# A minibinder against a DUF995 domain-containing protein

The target is a DUF995 domain-containing protein from Alphaproteobacteria. Its site combines a helical surface, strands and neighboring loops, with methionine and aromatic side chains set among polar groups. The binder is a helical protein of 67 residues.

Target sequence: MSALRSFVLLLASATLLGGCWYSSSVSGGKDGTADMRKLDEAIAKTTPQQATAAMSNKTWRRVMGSGQAVHYSTSDGRDFLWIYGENRIFHGQWRVETGADAKGQTVTRLCFRYPADAINPLSNTPGAEWHCWSAGMVLHYVRERVDGDPLQLASRTQAPFPLDPRHQTLSQLQARIPR

Starting binder: MSEKGKELLEEHKERLEEIKEKYKATGDKKKALEEAKEAFENFVERYGGYLEEAEEAFLETLREILD

A model of the two together, with the target as the first chain:
């Protein structure tokens, strides 16, 4: 056990630092095949108009692995990001693009960019680069979406408090914001 | 893309190849899909976001298993 523990600590440290092994759940506890077919279908079917409507003047919360993030995305392409592990609200941009996937089929993408000094709220690179998702991928991982900016992210430079690894609803987050 | 980002991407691709080889050997579709999803979500968390090449690798793997 002790020698195996040394190897396990290295692997577990990498896994725990990654936070995504899903040790807390068997990936959804439901038919993973159906979930993956839904994702694949969402990527193929999401239109630029749907992506725009889903983001415009919306506060939305996404959960992927153990991390969560809350965005406020304006109708004019601004994005305010409150991400797990950060005490800063990142002021950036979003836009919809279209492109081709590896099979040459049209895919709608949602793209984000943050200030250069935002070393990595969404990437392991300097913040000034655009990073694009398939729009269907983004929407698949959205847990909650509401109109407007109830958390007032657009007026903040600092997070009201650090997001926990355990995600909370937008109403629960709003209730925790001091007056 | 940073050098750290390139390392994460290569690690991601290698893991997906391992999952596909294991699937070919075992035929265990459910486990292969679970592992592929976990690999992609781990990549996204470590990378801090989305990378088109990582998504493409994941979707290619997913479609091979689902087929």
């Amino acid at each position: 056990m002790s020698a195996l523990r040394s190897f396990v600590l290295l692997l577990a440290s990498a896994t725990l630092l990654g936070g995504c092994w899903y040790s807390s759940s068997v990936s959804g506890g439901k038919d993973g095949t159906a979930d993956m077919r839904k994702l694949d279908e969402a990527i193929a079917k999401t239109t630029p108009q749907q992506a725009t409507a889903a983001m415009s003047n919306k506060t939305w919360r996404r959960v992927m692995g153990s991390g969560q993030a809350v965005h406020y995305s304006t109708s004019d392409g601004r994005d305010f990001l409150w991400i797990y592990g950060e005490n800063r609200i990142f002021h950036g941009q979003w836009r919809v693009e279209t492109g081709a996937d590896a099979k040459g089929q049209t895919v709608t993408r949602l793209c984000f960019r943050y200030p250069a000094d935002a070393i990595n709220p969404l990437s392991n690179t300097p913040g000034a680069e655009w990073h694009c998702w398939s729009a269907g991928m983004v929407l698949h991982y959205v847990r909650e979406r509401v109109d407007g900016d109830p958390l007032q992210l657009a007026s903040r430079t600092q997070a009201p408090f650090p997001l926990d690894p355990r995600h909370q609803t937008l109403s629960q987050l709003q209730a925790r914001i001091p007056r | 893309m940073s050098e750290k980002g390139k390392e994460l991407l290569e690690e991601h691709k290698e893991r997906l190849e391992e999952i596909k080889e294991k699937y070919k050997a075992t035929g265990d579709k459910k486990k292969a899909l679970e592992e592929a999803k976990e690999a992609f979500e781990n990549f996204v968390e470590r990378y801090g976001g989305y990378l088109e090449e990582a998504e493409e690798a994941f979707l290619e793997t997913l479609r091979e298993i689902l087929d």

All structures and effects on binding described here come from computational prediction, not laboratory measurement. Each trial makes substitutions in the template, the best design up to that point.

## The binder's loop and the start of helix 3

Trial 1 makes Y50P, and with it predicted binding improves. Tyr50, in the loop between the binder's second and third helices, lies against the target's Cys132 and Trp133. Proline keeps both contacts and adds Leu122 and His131. The binder shifts, and its Glu55 gains contact with target Trp133 and a hydrogen bond to the backbone of Ser134. Proline's compact, rigid ring may shape the loop for a closer fit. Y50P enters the template.

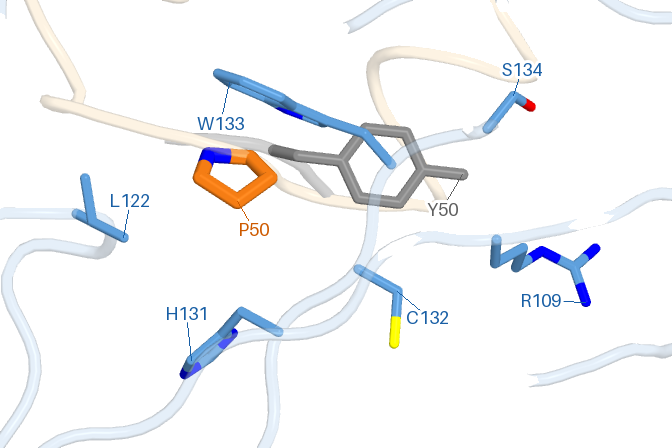
Y50P beside target Leu122, His131, Cys132 and Trp133, with the old side chain gray, the new one orange and target residues blue, as in all close-ups. Each close-up shows one of several predicted models, with close polar atoms joined by dashes; some don't hold up in repeat predictions, and the text doesn't count them.

Trial 2 combines G49L and E55S, and the predicted effect is strongly unfavorable for binding. In the template, the loop's Gly49 only grazes target Leu122 and Trp133. Glu55, on helix 3, rests against target Trp133, Ser134 and Met137 and hydrogen-bonds to both the side chain and backbone of Ser134. The variant cannot be placed reliably on the target. Serine may be too short to replace glutamate, or leucine may distort the loop. Neither is kept.

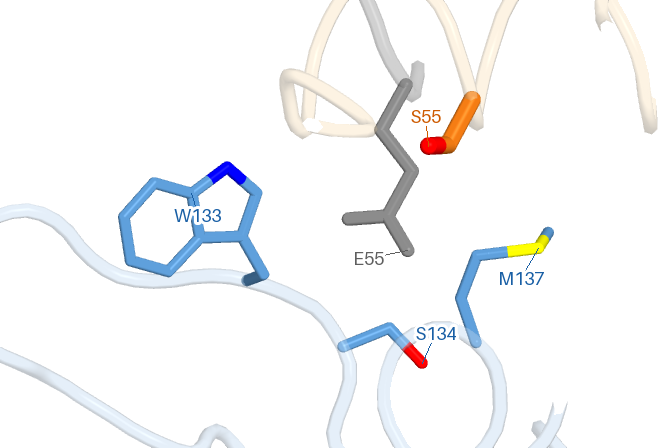
E55S with target Trp133, Ser134 and Met137.

Trial 3 introduces E52F, which reduces predicted binding relative to the template. Glu52, early in helix 3, forms a salt bridge with target Arg109. Phenylalanine still touches that arginine and makes a backbone hydrogen bond with target Cys132, but these apparently do not make up for the lost charge pair. Glu52 stays.

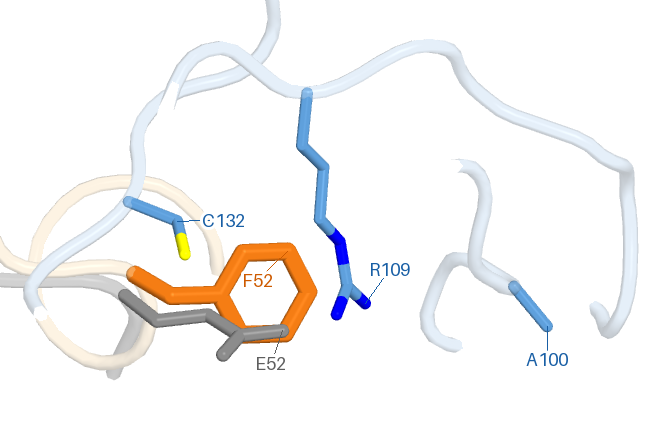
E52F with target Ala100, Arg109 and Cys132.

## The facing sides of helices 2 and 3

Trial 4 pairs E45R with E55R. Judged against the template, the variant's predicted hold is far looser. Glu45, on helix 2, hydrogen-bonds to target Ser66 and Tyr84, while Glu55 engages target Ser134. Arginine reverses the charge at both positions and offers hydrogen-bond donors where there were acceptors. No dependable arrangement of the complex emerges, so the loss cannot be traced to either position. Both substitutions are dropped.

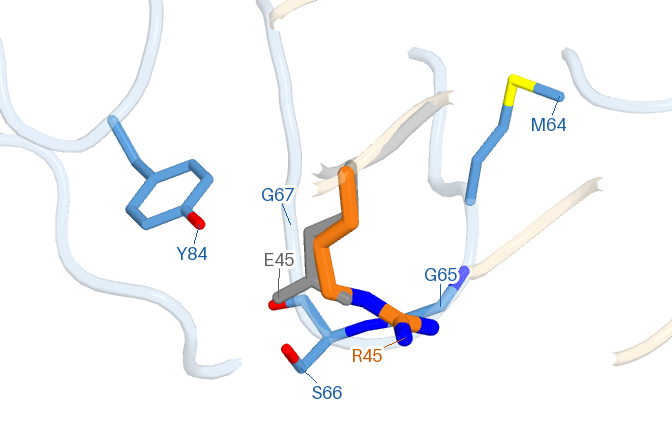
E45R, laid onto the template's pose, with target Met64, Gly65, Ser66, Gly67 and Tyr84.

Trial 5 makes L33Y and E55Q, and this variant is expected to bind much less tightly than the template. Leu33, on helix 2, touches target Thr33 and Met36, where tyrosine may be too bulky. Glutamine preserves the length of Glu55 but removes its charge and swaps an acceptor oxygen for a donor group, which could weaken the bonds to target Ser134. The binder's placement is again uncertain, leaving both explanations open. The template is unchanged.

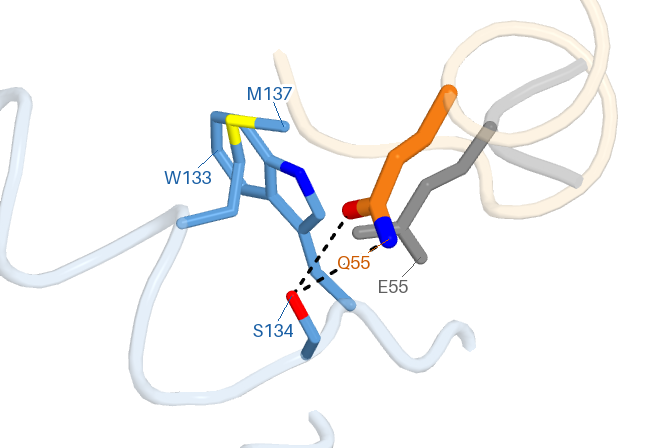
E55Q with target Trp133, Ser134 and Met137.

Trial 6 looks at E41R with Y47F, and the prediction is sharply reduced binding. Both lie on helix 2. Glu41 touches and hydrogen-bonds to target Tyr141, whereas arginine only brushes Met64 and Gly65. Tyr47 hydrogen-bonds to the backbone of target Ser123 and lies against Ser123 and Asn124. Phenylalanine, lacking the hydroxyl, bonds to Ser123 through its own backbone and meets Thr125 and His131. Either lost side-chain bond could matter, and neither substitution is kept.

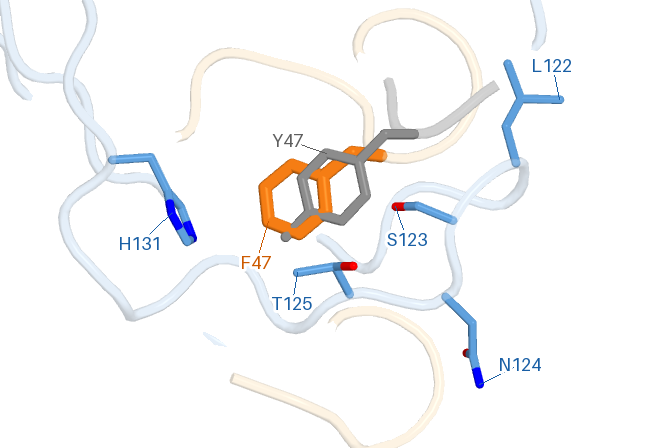
Y47F with target Leu122, Ser123, Asn124, Thr125 and His131.

Trial 7 makes F58L, and with it predicted binding weakens greatly. Phe58, on helix 3, nestles against target Leu39 and Met137. Leucine hardly reaches Leu39 and loses Met137. The binder shifts, parting its Pro50 from target Cys132 and its Arg63 from target Asp40. Hydrophobic character alone seems insufficient: the broad aromatic ring probably fills a space that leucine cannot. Phe58 stays.

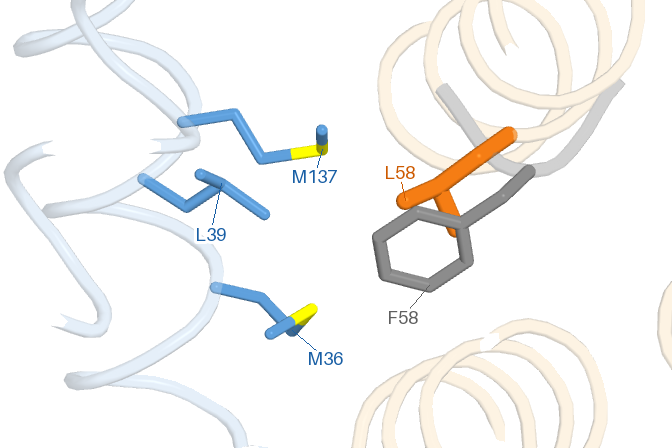
F58L with target Met36, Leu39 and Met137.

## The interface rim and the adjoining loop

Trial 8 combines K30D and E45S, both on helix 2, and the predicted effect is favorable for binding. The binder's Lys30 scarcely meets the target's own Lys30. Aspartate instead hydrogen-bonds to target Thr33, although it sits near the like-charged Asp31. Ser45 gives up the glutamate's bonds to target Ser66 and Tyr84, leaving light contact with Met64, Ser66, Gly67 and Leu122. The binder's Ser2 also gains contacts with target Ser123 and Asn124. The new bond or reduced bulk may help, but the two contributions cannot be separated. Both enter the template.

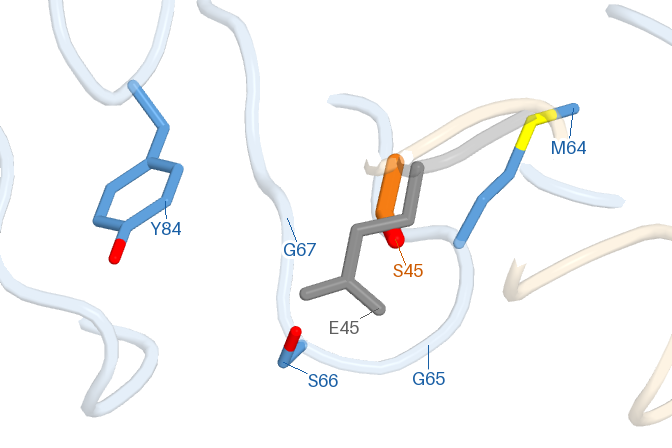
E45S with target Met64, Gly65, Ser66, Gly67 and Tyr84.

Trial 9 introduces P50L, which greatly reduces predicted binding relative to the template. Pro50 fits against target His131, Cys132 and Trp133. Leucine keeps only Trp133 of these, although its backbone bonds to Leu122 and Trp133. The binder shifts, and its Ser2 and Lys4 lose their contacts with the target's Ser123–Asn124 loop. Since proline outperforms both tyrosine and leucine, its shape and backbone restraint probably matter more than nonpolar bulk. Pro50 stays.

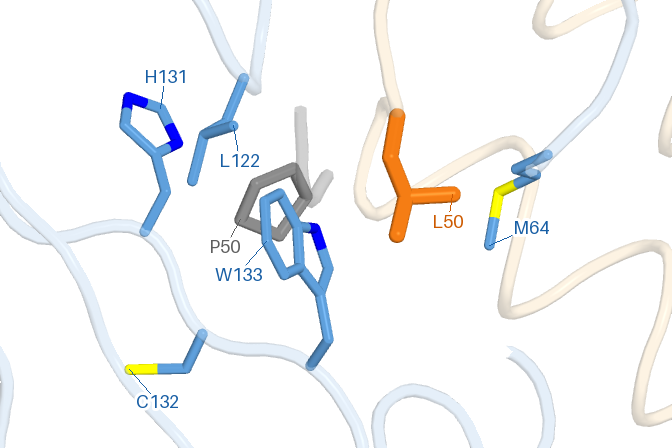
P50L with target Met64, Leu122, His131, Cys132 and Trp133.

## Helix contacts with the target's helices

Trial 10 pairs E41L with E55R. Compared with the template, the modelled hold is far looser. Leucine cannot reproduce the hydrogen bond from Glu41 to target Tyr141, and arginine is a poor mimic of Glu55 at target Ser134. No trustworthy binding position is found, and both are rejected. Serine, glutamine and arginine at position 55 all accompany this kind of result, which points to the glutamate, although each came with a second substitution.

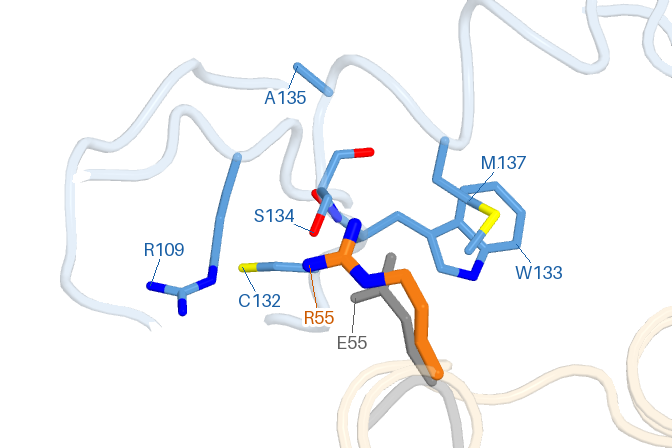
E55R, laid onto the template's pose, with target Arg109, Cys132, Trp133, Ser134, Ala135 and Met137.

Trial 11 makes R46E and L62S, and this variant is expected to bind more tightly than the template. Position 46, on helix 2, only skims target Leu122 and Ser123 with either side chain. Position 62, on helix 3, touches target Met36 as either leucine or serine. These contacts do not explain the gain. Elsewhere, the binder's Asp30 adds a bond to the backbone of target Thr33, its Leu66 meets Thr33, and its Lys37 trades target Met36 for Tyr141. Both substitutions enter the template.

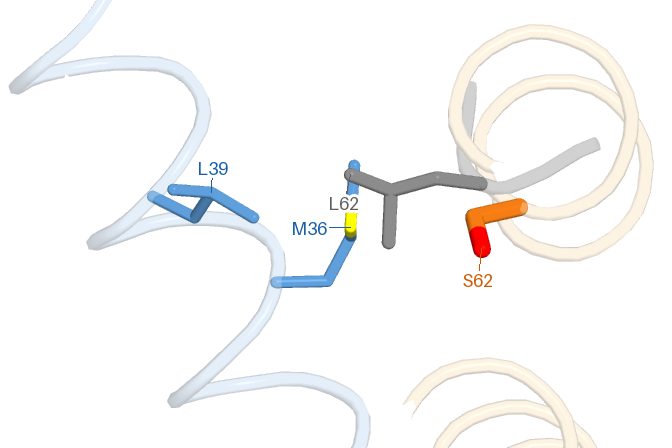
L62S with target Met36 and Leu39.

## The strand edge and neighboring surfaces

Trial 12 looks at E34K with E52T, and the prediction is reduced binding. Glu34, on helix 2, is at the fringe of target Asp31 and Gly32, and lysine makes fuller contact with both. In this template, Glu52 lies along target His131 and Cys132, hydrogen-bonding to the histidine and to the cysteine's backbone. Threonine retains only the bond to Cys132, a loss that may outweigh any benefit from lysine. Neither is kept.

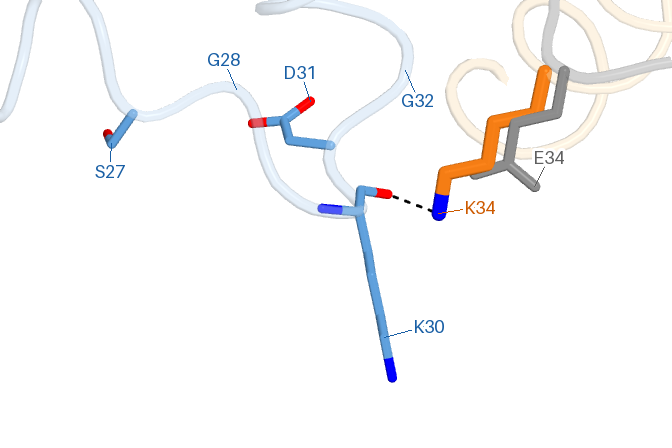
E34K with target Ser27, Gly28, Lys30, Asp31 and Gly32.

Trial 13 makes L51N and E52T, and with these predicted binding weakens. The loop's Leu51 lightly touches target His131, Cys132 and Trp133, while asparagine grazes only Cys132. Thr52 adds a backbone-to-backbone bond with Cys132 but again loses His131. Either change could loosen the fit along this strand, and the template stands.

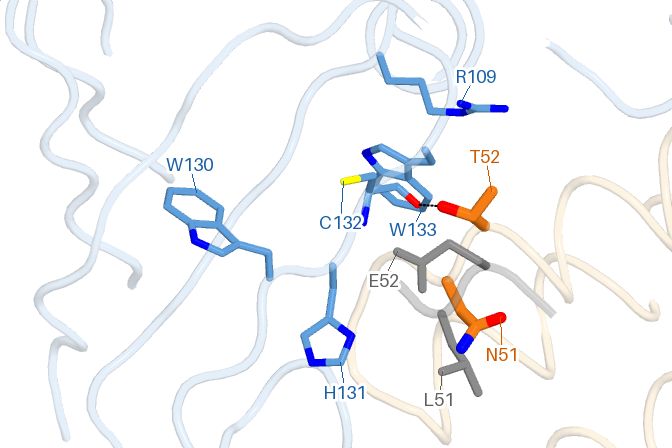
E52T and L51N with target Arg109, Trp130, His131, Cys132 and Trp133.

Trial 14 makes E52T alone, and the predicted effect is unfavorable for binding. Threonine bonds to the backbone of target Cys132, and the binder's Pro50 gains target Phe112, but the glutamate's contacts with His131 disappear. This substitution could therefore account for the two preceding losses. Threonine is short and phenylalanine nonpolar, so position 52 appears to need glutamate's combination of reach and polarity. Glu52 stays.

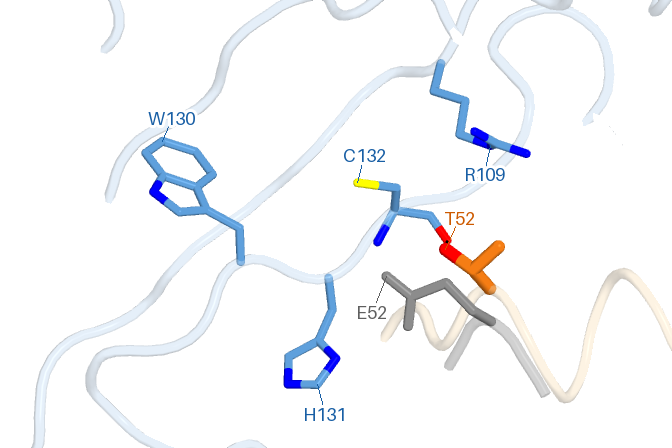
E52T with target Arg109, Trp130, His131 and Cys132.

Trial 15 combines F40I and L51F, which greatly reduces predicted binding relative to the template. Phe40, on helix 2, spans target Met64 and Met137. Isoleucine keeps Met137 but exchanges Met64 for Trp133. Phe51 settles against target His131, which the binder's Pro50 no longer touches, and the bond from binder Glu41 to target Tyr141 is lost. A poorer fit between the methionines and crowding in the loop are both plausible causes. Neither substitution is kept.

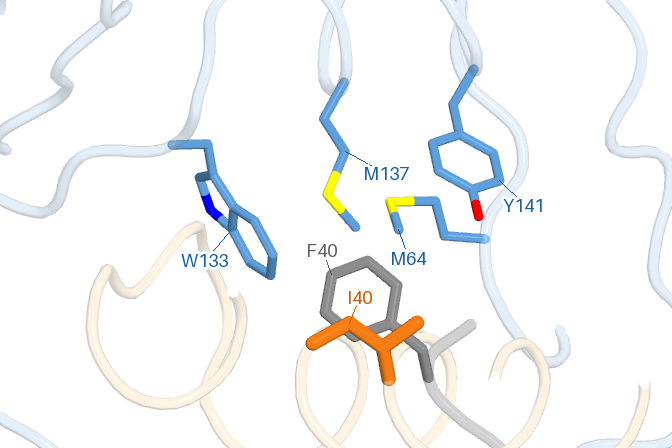
F40I with target Met64, Trp133, Met137 and Tyr141.

## The complete interface

The best design is that of trial 11, carrying K30D, E45S, R46E, Y50P and L62S. Its predicted binding is far better than that of the start, and its interface is modelled with confidence.

Final binder: MSEKGKELLEEHKERLEEIKEKYKATGDKDKALEEAKEAFENFVSEYGGPLEEAEEAFLETSREILD

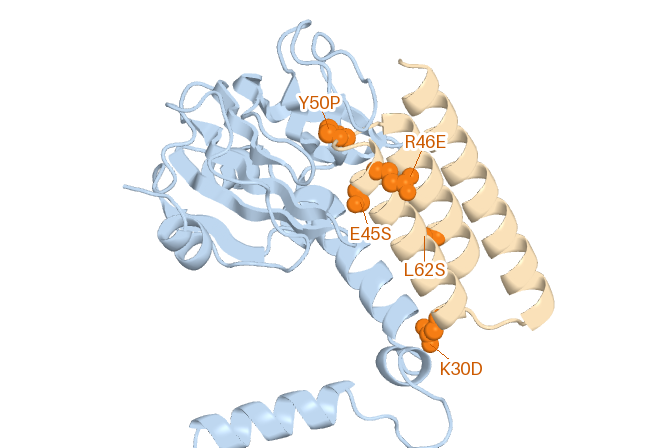
The final complex, with the target pale blue, the binder pale orange and side chains that differ from the start shown as orange spheres.

The predictions favor a nonpolar center covering target Leu39, Met64, Trp133 and Met137, supplied by binder Phe40, Val44 and Phe58. Single substitutions support an aromatic ring at position 58, proline at 50 against the target's His131–Trp133 strand, and glutamate at 52 within reach of His131 or Arg109.

Paired substitutions suggest, less directly, keeping Phe40, Glu55 for target Ser134, and Glu41 for target Tyr141. At the rim, the favored design has Asp30 bonding to target Thr33, Ser45 bonding to the backbone of target Gly67, and small Ser62 beside target Met36. The predictions argue against shrinking the central aromatics, replacing the loop proline with a larger side chain, or removing or reversing the charge of the glutamates at 41, 52 and 55.